# Nanobody design against a Bacillales nuclear transport factor 2 family protein

Target sequence: MENITDSFHWSIIGKKSIQGKEKFVENLKQMKNSKVTELNIRNIITHGNTGSVNGTIILGNKKSYAFCDVYNFTSASKKSKIKELTSYVIEIS

Starting nanobody, numbered sequentially: DVQLVESGGGLVQAGGSLRLSCAASGFTFSSLAMYWGRQAPGKGREWVSGIDDDGSVKAYASSVKGRFTISRDNAKNTLYLQMNNLKPEDTALYYCVKSDTPTPRQPPAFNHGQYWGQGTQVTVSS

Structure prediction before any mutation:
């Protein structure tokens, strides 16, 4: 994972908090195993050291979730890394 | 060395179609998600589409959904973008981007990612 800092922190609001690269990779593997069948991206906003994306995820069992992810980067440059990620995830079906 | 070489751009009339290709080398293509992005004159980079490592999950920006189709051929280390029903606002330099993860879930990191090739120009005349 070259695009995140060693001290990376991921907050999934109301659920859990994940610290460090190793835990982040473990959680990505679990998400891959959760059988996402559709990912819809609505808005992508970047300004300075901050970015955000919102959209929906649909799983194989047809449950759907709306999400909003907010990113904090180390800088605005192309070589910047993700320092922090905050996720808001709401089941809608 | 990571290399991404885009091709297939050109001049096309509105309503027309083009198929873009991205030849990848220098990394294990089949283990990573890939993205297409574009940059119109005087604008920032715009994420267009993403595809996971095996091609089973695809995502599109709302401005292109239903008109563009991303695909990949892992045996040929090649990423594709089929663009149908092209509009003047699709005019841009199109480029592919290597992800660091097997899923295309992080579009904001796209704008802060590592490598954007020189791209292939798509020009849509009205």
């Amino acid at each position: 994972m070259e695009n995140i800092t060693d001290s990376f922190h991921w907050s999934i609001i109301g659920k859990k908090s994940i610290q460090g690269k190793e835990k982040f990779v473990e959680n990505l593997k679990q998400m891959k195993n959760s059988k996402v069948t559709e990912l819809n991206i609505r808005n992508i906003i970047t300004h300075g050291n901050t970015g955000s994306v919102n959209g929906t995820i649909i799983l194989g069992n047809k449950k759907s979730y709306a999400f909003c992810d907010v990113y904090n980067f180390t800088s605005a440059s192309k070589k910047s890394k993700i320092k922090e990620l905050t996720s808001y995830v709401i089941e809608i079906s | 060395d990571v290399q991404l070489v885009e091709s297939g751009g050109g001049l096309v009339q509105a309503g027309g179609s083009l198929r873009l290709s991205c030849a990848a080398s220098g990394f294990t293509f089949s283990s990573l998600a890939m993205y297409w992005g574009r940059q119109a004159p005087g604008k920032g980079r715009e994420w267009v589409s993403g595809i996971d490592d095996d091609g089973s999950v695809k995502a599109y920006a709302s401005s292109v959904k239903g008109r563009f189709t991303i695909s990949r051929d892992n045996a040929k280390n090649t990423l594709y973008l089929q663009m149908n029903n092209l509009k003047p606002e699709d005019t841009a330099l199109y480029y592919c981007v290597k992800s660091d993860t097997p899923t295309p879930r992080q579009p904001p990191a796209f704008n802060h990612g590592q490598y954007w090739g020189q791209g292939t120009q798509v020009t849509v005349s009205s």

Every structure and outcome here comes from computation, not from measurement.

## CDR2 and CDR3

Problem: What's the binding verdict on D54Q+A59Q?

Solution: Very unfavorable, with much weaker predicted binding. In CDR2, Asp54 grazes target Lys32 and Ala59 rests against target Leu39. Glutamine may be too large and polar at 59, but the candidate has no reliable pose to confirm that.

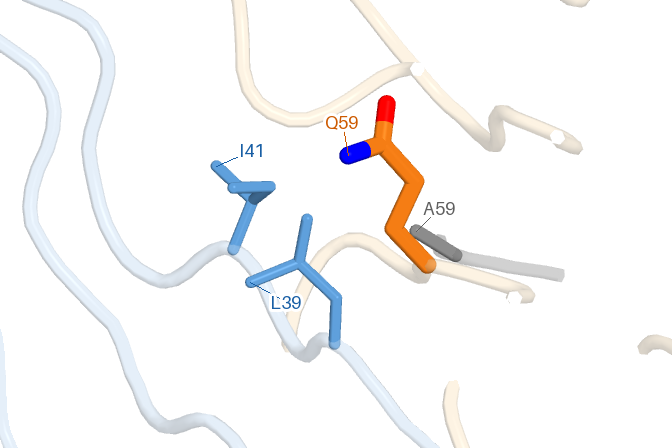
A59Q near target Leu39 and Ile41, with the old side chain gray, the new one orange and target residues blue. Each close-up shows one of several predicted models, with close polar atoms joined by dashes; only those that persist from model to model count as bonds in the text.

Problem: Good or bad for binding: P107I?

Solution: Very good, by prediction, and it becomes the current lead. In CDR3, Pro107 contacts target Ile41, Ile44 and Val53, while isoleucine keeps only the first two. Its branched side chain may fit this hydrophobic strand surface more closely, though the contacts alone don't explain the gain.

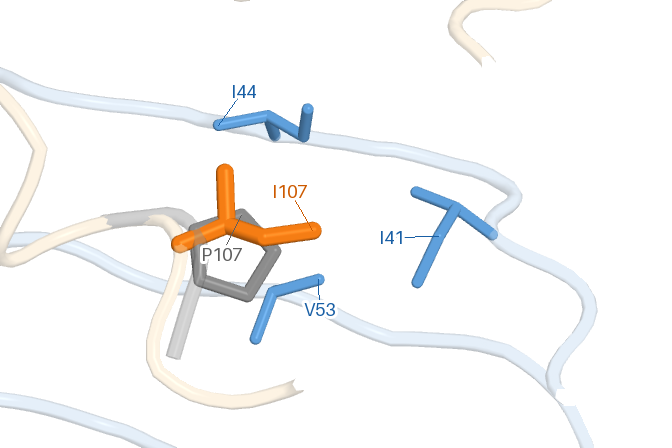
P107I beside target Ile41, Ile44 and Val53.

Problem: Would you expect R105E+G113T to destabilise the complex?

Solution: Yes, it is likely much destabilised, and no credible pose emerges. In CDR3, Arg105 lies against target Phe67 and forms a salt bridge with Asp69, which glutamate would probably repel. Gly113, also in CDR3, only skims target Asn3 and Lys78, and its replacement may share the blame.

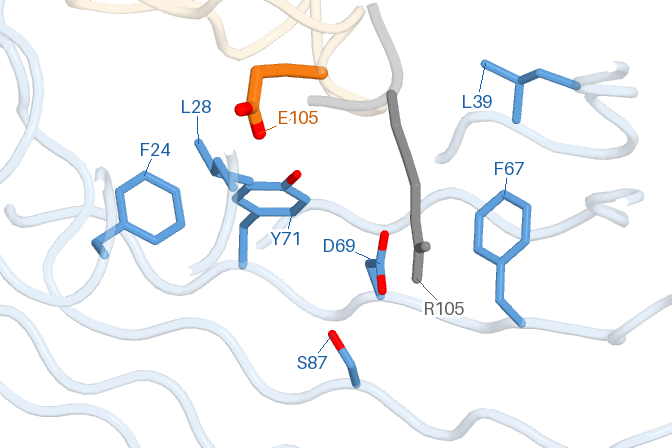
R105E, overlaid on the earlier pose, near target Phe67, Asp69 and Tyr71.

Problem: In which direction does D54V+H112R push binding?

Solution: Upward in the prediction, making this the current lead. Val54 gives up the salt bridge that Asp54 now makes with target Lys32. In CDR3, Arg112 keeps histidine's contacts with target Phe73 and Ser80, and trades a hydrogen bond to the Ser77 backbone for bonds to the Gly48 and Ser75 backbones. Arginine's reach plausibly suits these loops, although neither replacement is tested alone.

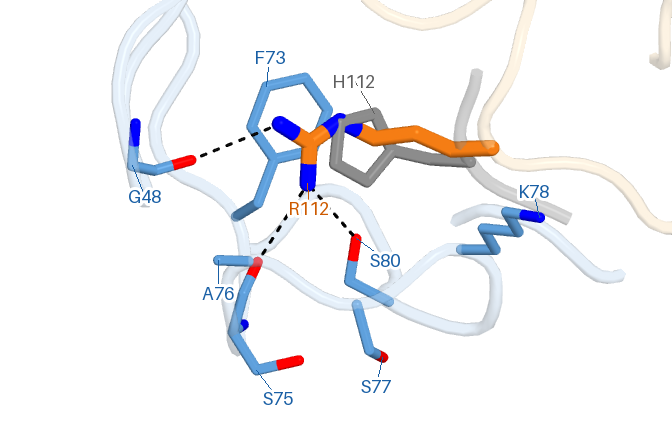
H112R among target Gly48, Phe73, Ser75, Ser77 and Ser80.

## Along the target's strands

Problem: What's the likely effect of V57T?

Solution: Likely no real change, so the current lead stands. In CDR2, Val57 touches target Val36 and Thr37. The similarly sized threonine instead hydrogen-bonds to the Val36 backbone and contacts Leu39, apparently an even trade.

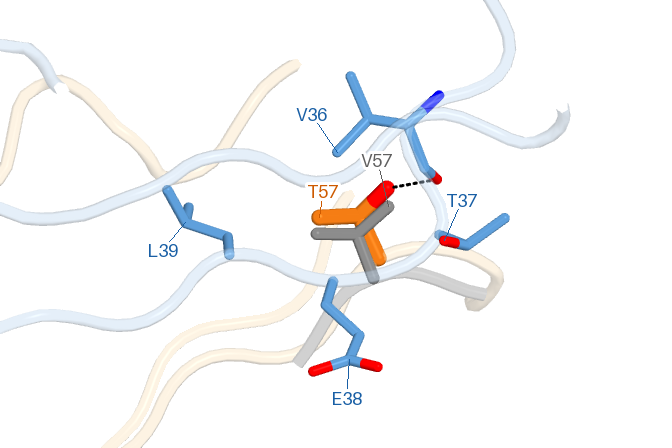
V57T beside target Val36, Thr37 and Leu39.

Problem: What's the verdict on A59I+P102Q?

Solution: Strongly unfavorable for predicted binding. Ile59 still meets target Leu39, but in CDR3, Gln102 loses proline's contact with target Lys32 and merely brushes Met1. The binder shifts, gaining backbone bonds to target Leu39 and Ile41 while losing hydrogen bonds to Glu2, Asn3 and Asn40. Extra bulk at 59 or a looser CDR3 could be responsible.

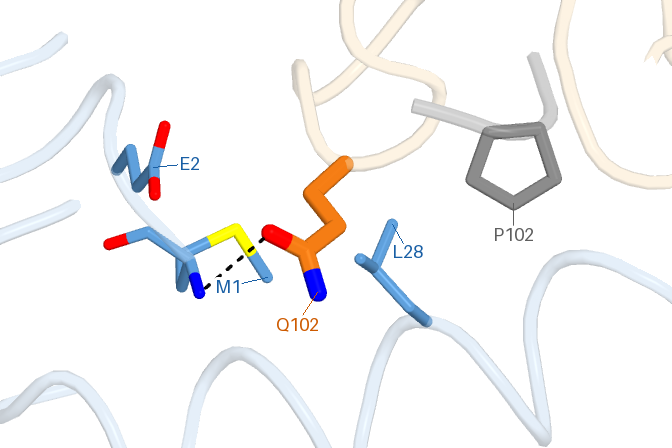
P102Q near target Met1, Glu2 and Leu28, with the old binder overlaid on the new pose.

Problem: Is V57T+P108G good or bad for binding?

Solution: Neither, by prediction, and it is not kept. In CDR3, Pro108 nestles against target Gly51, Ser52, Val53 and Tyr71, whereas glycine offers just a backbone hydrogen bond to Tyr71. Meanwhile, Thr57 bonds to the target Val36 backbone and binder Lys58 pairs with the backbone of target Thr37 and Leu39, perhaps compensating.

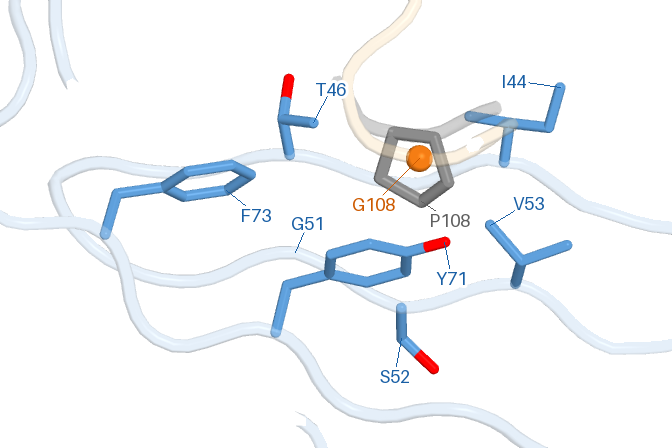
P108G facing target Gly51, Ser52, Val53 and Tyr71.

Problem: Should R105Y+R112H destabilise the complex?

Solution: Yes, the prediction is a large loss of stability. Tyr105 reaches target Met31, Leu39 and Tyr71 but forfeits the Asp69 salt bridge. His112 retains target Phe73 without arginine's hydrogen bonds. Both positions shed polar anchors, so either could account for the loss.

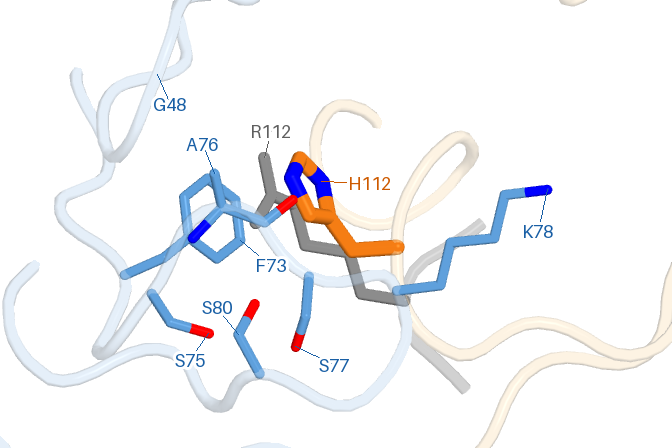
R112H near target Gly48, Phe73, Ser75 and Ser80.

Problem: Which way does P108G alone push binding?

Solution: Downward, as modelled. Without the proline ring, position 108 loses target Gly51 and Ser52 and only grazes Val53 and Tyr71. Lost packing and added flexibility are probable costs, which V57T appears to offset in the earlier pair.

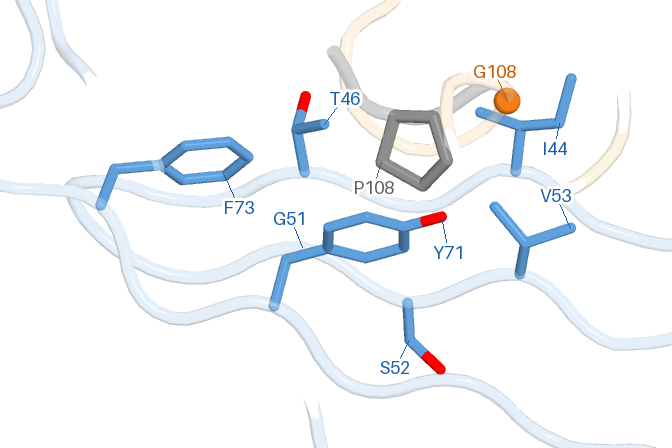
P108G alone, near target Gly51, Ser52, Val53 and Tyr71.

Problem: What effect is likely from A59D+G113N?

Solution: Likely a large loss in binding, with no dependable pose. Aspartate would put a charge where Ala59 meets hydrophobic target Leu39, and asparagine adds a side chain near target Asn3 and Lys78. Their effects cannot be separated.

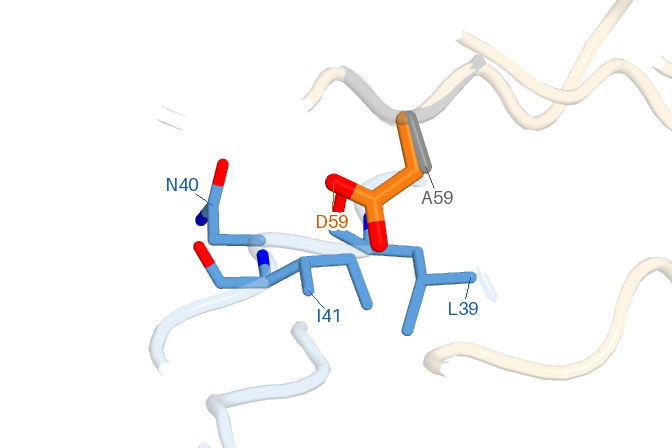
A59D, overlaid on the earlier pose, near target Leu39, Asn40 and Ile41.

## The hydrophobic patch and its surroundings

Problem: What's the binding verdict on I107L?

Solution: Unfavorable, with weaker predicted binding. Leucine loses target Ile41 and Ile44, making a backbone hydrogen bond to Tyr71 instead, and neighboring Pro108 leaves target Gly51 and Ser52. The two side chains are isomers, so where the branch falls seems to matter.

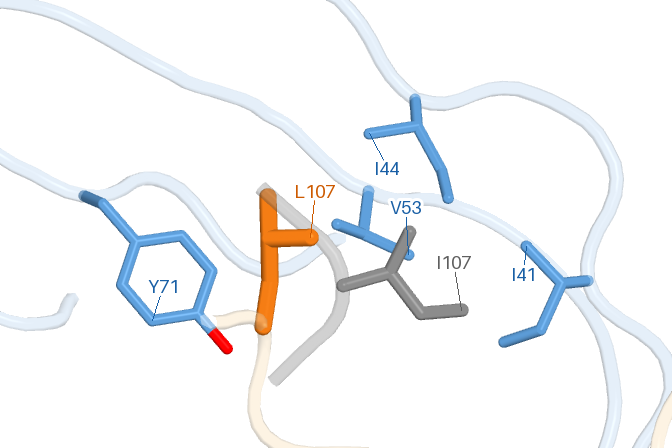
I107L near target Ile41, Ile44, Val53 and Tyr71.

Problem: Good or bad for binding: I107N+R112P?

Solution: Very bad, the model predicts. Polar Asn107 abandons target Ile41 and Ile44 for glancing contact with Tyr71 and Ile82. Pro112 touches target Phe73, Ala76 and Ser80 but cannot donate arginine's hydrogen bonds. Both losses probably contribute.

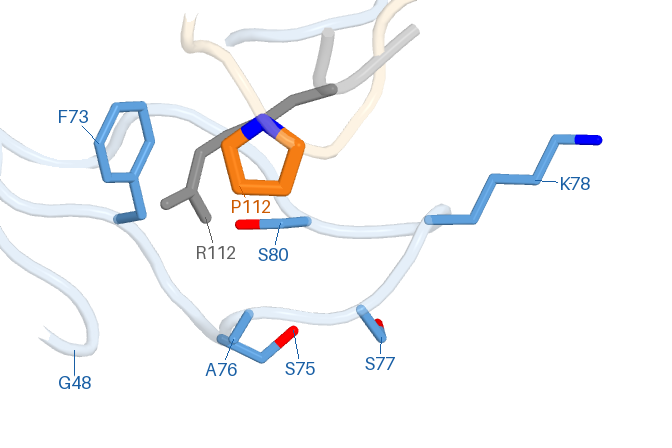
R112P beside target Phe73, Ser75, Ala76 and Ser80.

Problem: Would you expect V57P+G113D to destabilise the complex?

Solution: Yes, it is likely destabilised. Pro57 keeps target Val36 but loses Thr37, and Asp113 only brushes target Asn3, Lys78 and Lys79, forming no salt bridge. The pose shifts, and binder Asp100 loses its bonds to the target Glu2 and Asn3 backbone. Either replacement might drive that movement.

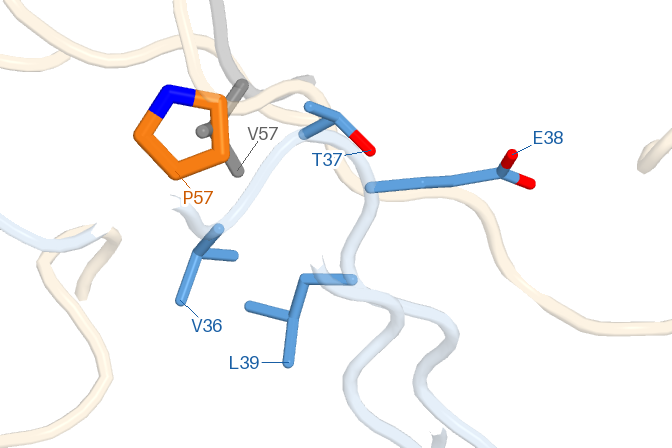
V57P beside target Val36 and Thr37.

Problem: In which direction does I107M move binding?

Solution: Downward in the prediction. Methionine keeps target Ile41 and Ile44 and adds Val53, yet binder Pro108 again loses target Gly51 and Ser52. A longer, more flexible chain may seat the loop less well despite reaching more residues.

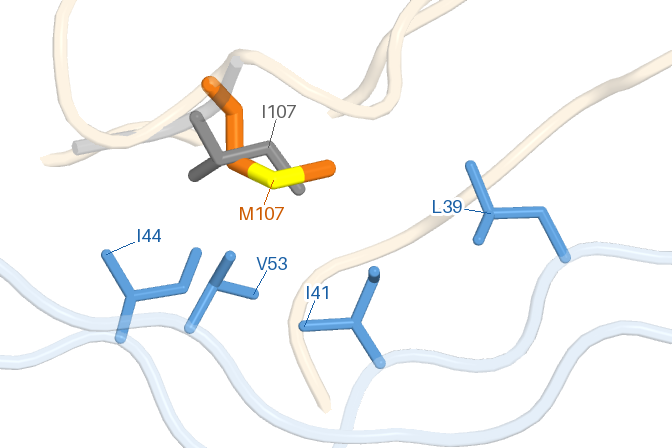
I107M against target Ile41, Ile44 and Val53.

## The flanking loops and helices

Problem: What's the likely effect of V57W?

Solution: Likely a large loss in binding. Tryptophan retains target Val36, loses Thr37 and gains no partner. Its ring may be too bulky here, though the contacts hardly explain so steep a drop.

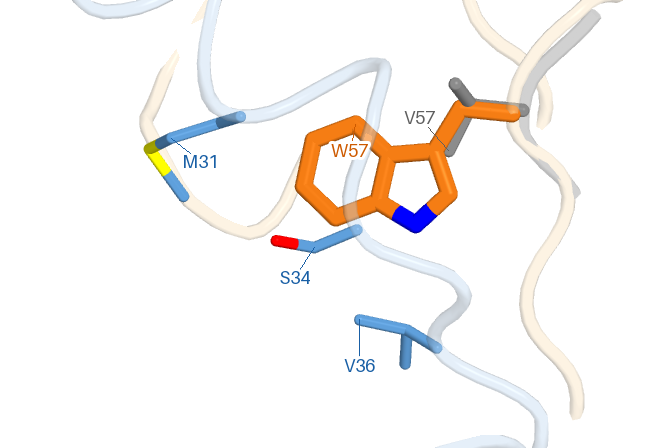
V57W near target Met31, Ser34 and Val36, with the old binder overlaid on the new pose.

Problem: What's the verdict on V57T+G113L?

Solution: Favorable, with stronger predicted binding, and this candidate becomes the current lead. Thr57 hydrogen-bonds to the target Val36 backbone and contacts Leu39, while binder Lys58 pairs with the backbone of target Thr37 and Leu39. Leu113 merely grazes target Asn3. Since V57T alone is neutral, leucine seems to contribute, but its contacts don't show how.

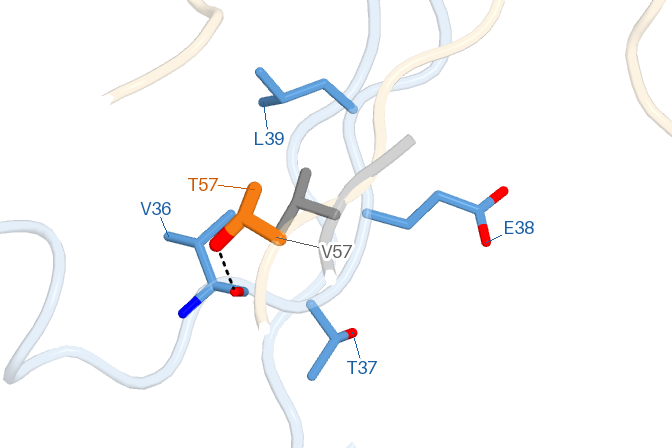
V57T alongside target Val36, Thr37, Glu38 and Leu39.

Problem: Is R105G+P108R good or bad for binding?

Solution: Very bad, by prediction, with no trustworthy pose. Gly105 removes the side chain that meets target Met31, Leu39, Phe67 and Asp69. Arg108 puts a long, charged group where proline fits against target Val53 and Tyr71. Either could unseat CDR3.

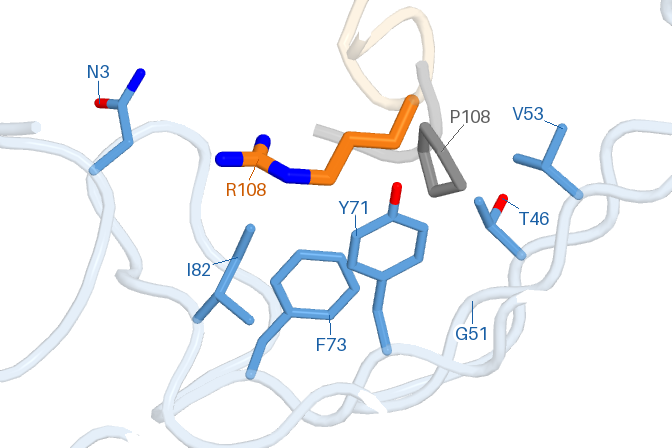
P108R near target Gly51, Val53, Tyr71 and Phe73.

Problem: Should D52G+V54D destabilise the complex?

Solution: No, stability likely stays the same, and the current lead remains. In CDR2, Gly52 drops aspartate's faint contact with target Lys32, while Asp54 restores a salt bridge to that lysine. An exposed charge pair may add little, or the replacements may cancel.

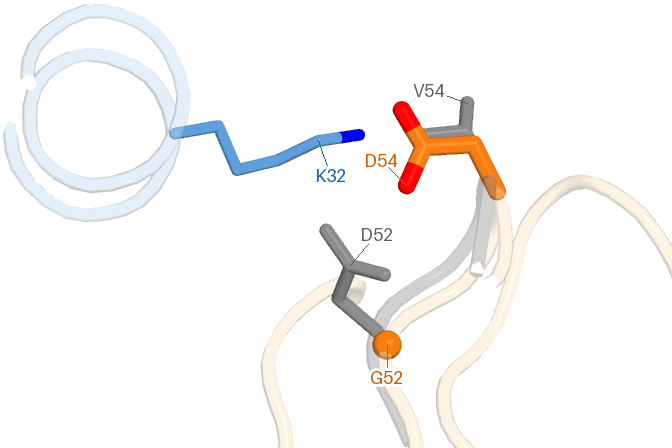
D52G and V54D near target Lys32.

Problem: Which way does T101G+L113Y push binding?

Solution: Sharply downward, as modelled. In CDR3, Gly101 loses threonine's contacts with target Met1 and Leu28, while Tyr113 engages target Lys78 and Lys79. The binder shifts and Ile107 parts from target Ile44, suggesting that new contacts at the edge cannot repay losses at the center.

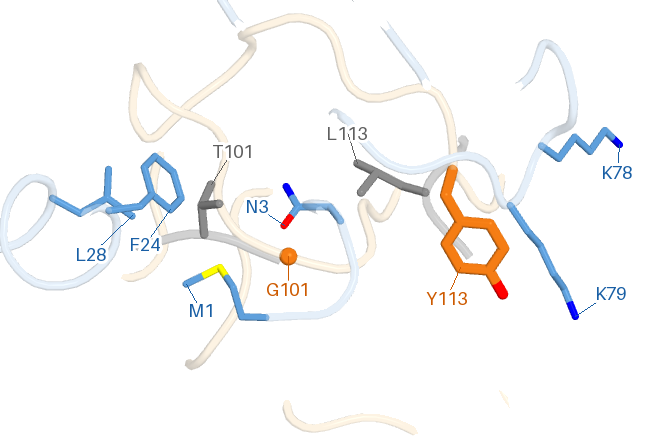
T101G and L113Y near target Met1, Leu28, Lys78 and Lys79.

## The whole interface

The best design carries D54V+V57T+P107I+H112R+G113L and is predicted to bind far better than the start, with a confidently modelled interface.

Final nanobody: DVQLVESGGGLVQAGGSLRLSCAASGFTFSSLAMYWGRQAPGKGREWVSGIDDVGSTKAYASSVKGRFTISRDNAKNTLYLQMNNLKPEDTALYYCVKSDTPTPRQIPAFNRLQYWGQGTQVTVSS

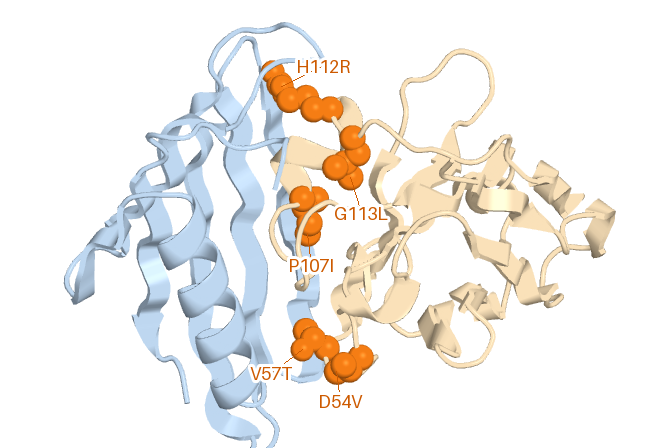
The final complex, with the target pale blue, the binder pale orange and side chains that differ from the start as orange spheres.

The predictions favor a CDR3 fitted closely to the target's strands. Position 107 prefers isoleucine to proline, leucine or methionine, joining framework Trp47 against target Ile41 and Ile44. Position 108 prefers proline against target Val53 and Tyr71. Evidence from paired replacements supports two arginines, one at 105 for target Asp69 and one at 112 for the loop backbone around target Gly48 and Ser75.

In CDR2, the predictions favor small side chains, threonine or valine at 57 and probably alanine at 59, beside target Val36 and Leu39. Binder Asp53 pairs with target Lys32, and a second salt bridge there appears dispensable. They discourage a bulky ring at 57 and, less certainly, larger or charged residues at 59, loss of either arginine, and glycine at the CDR3 positions that supply packing.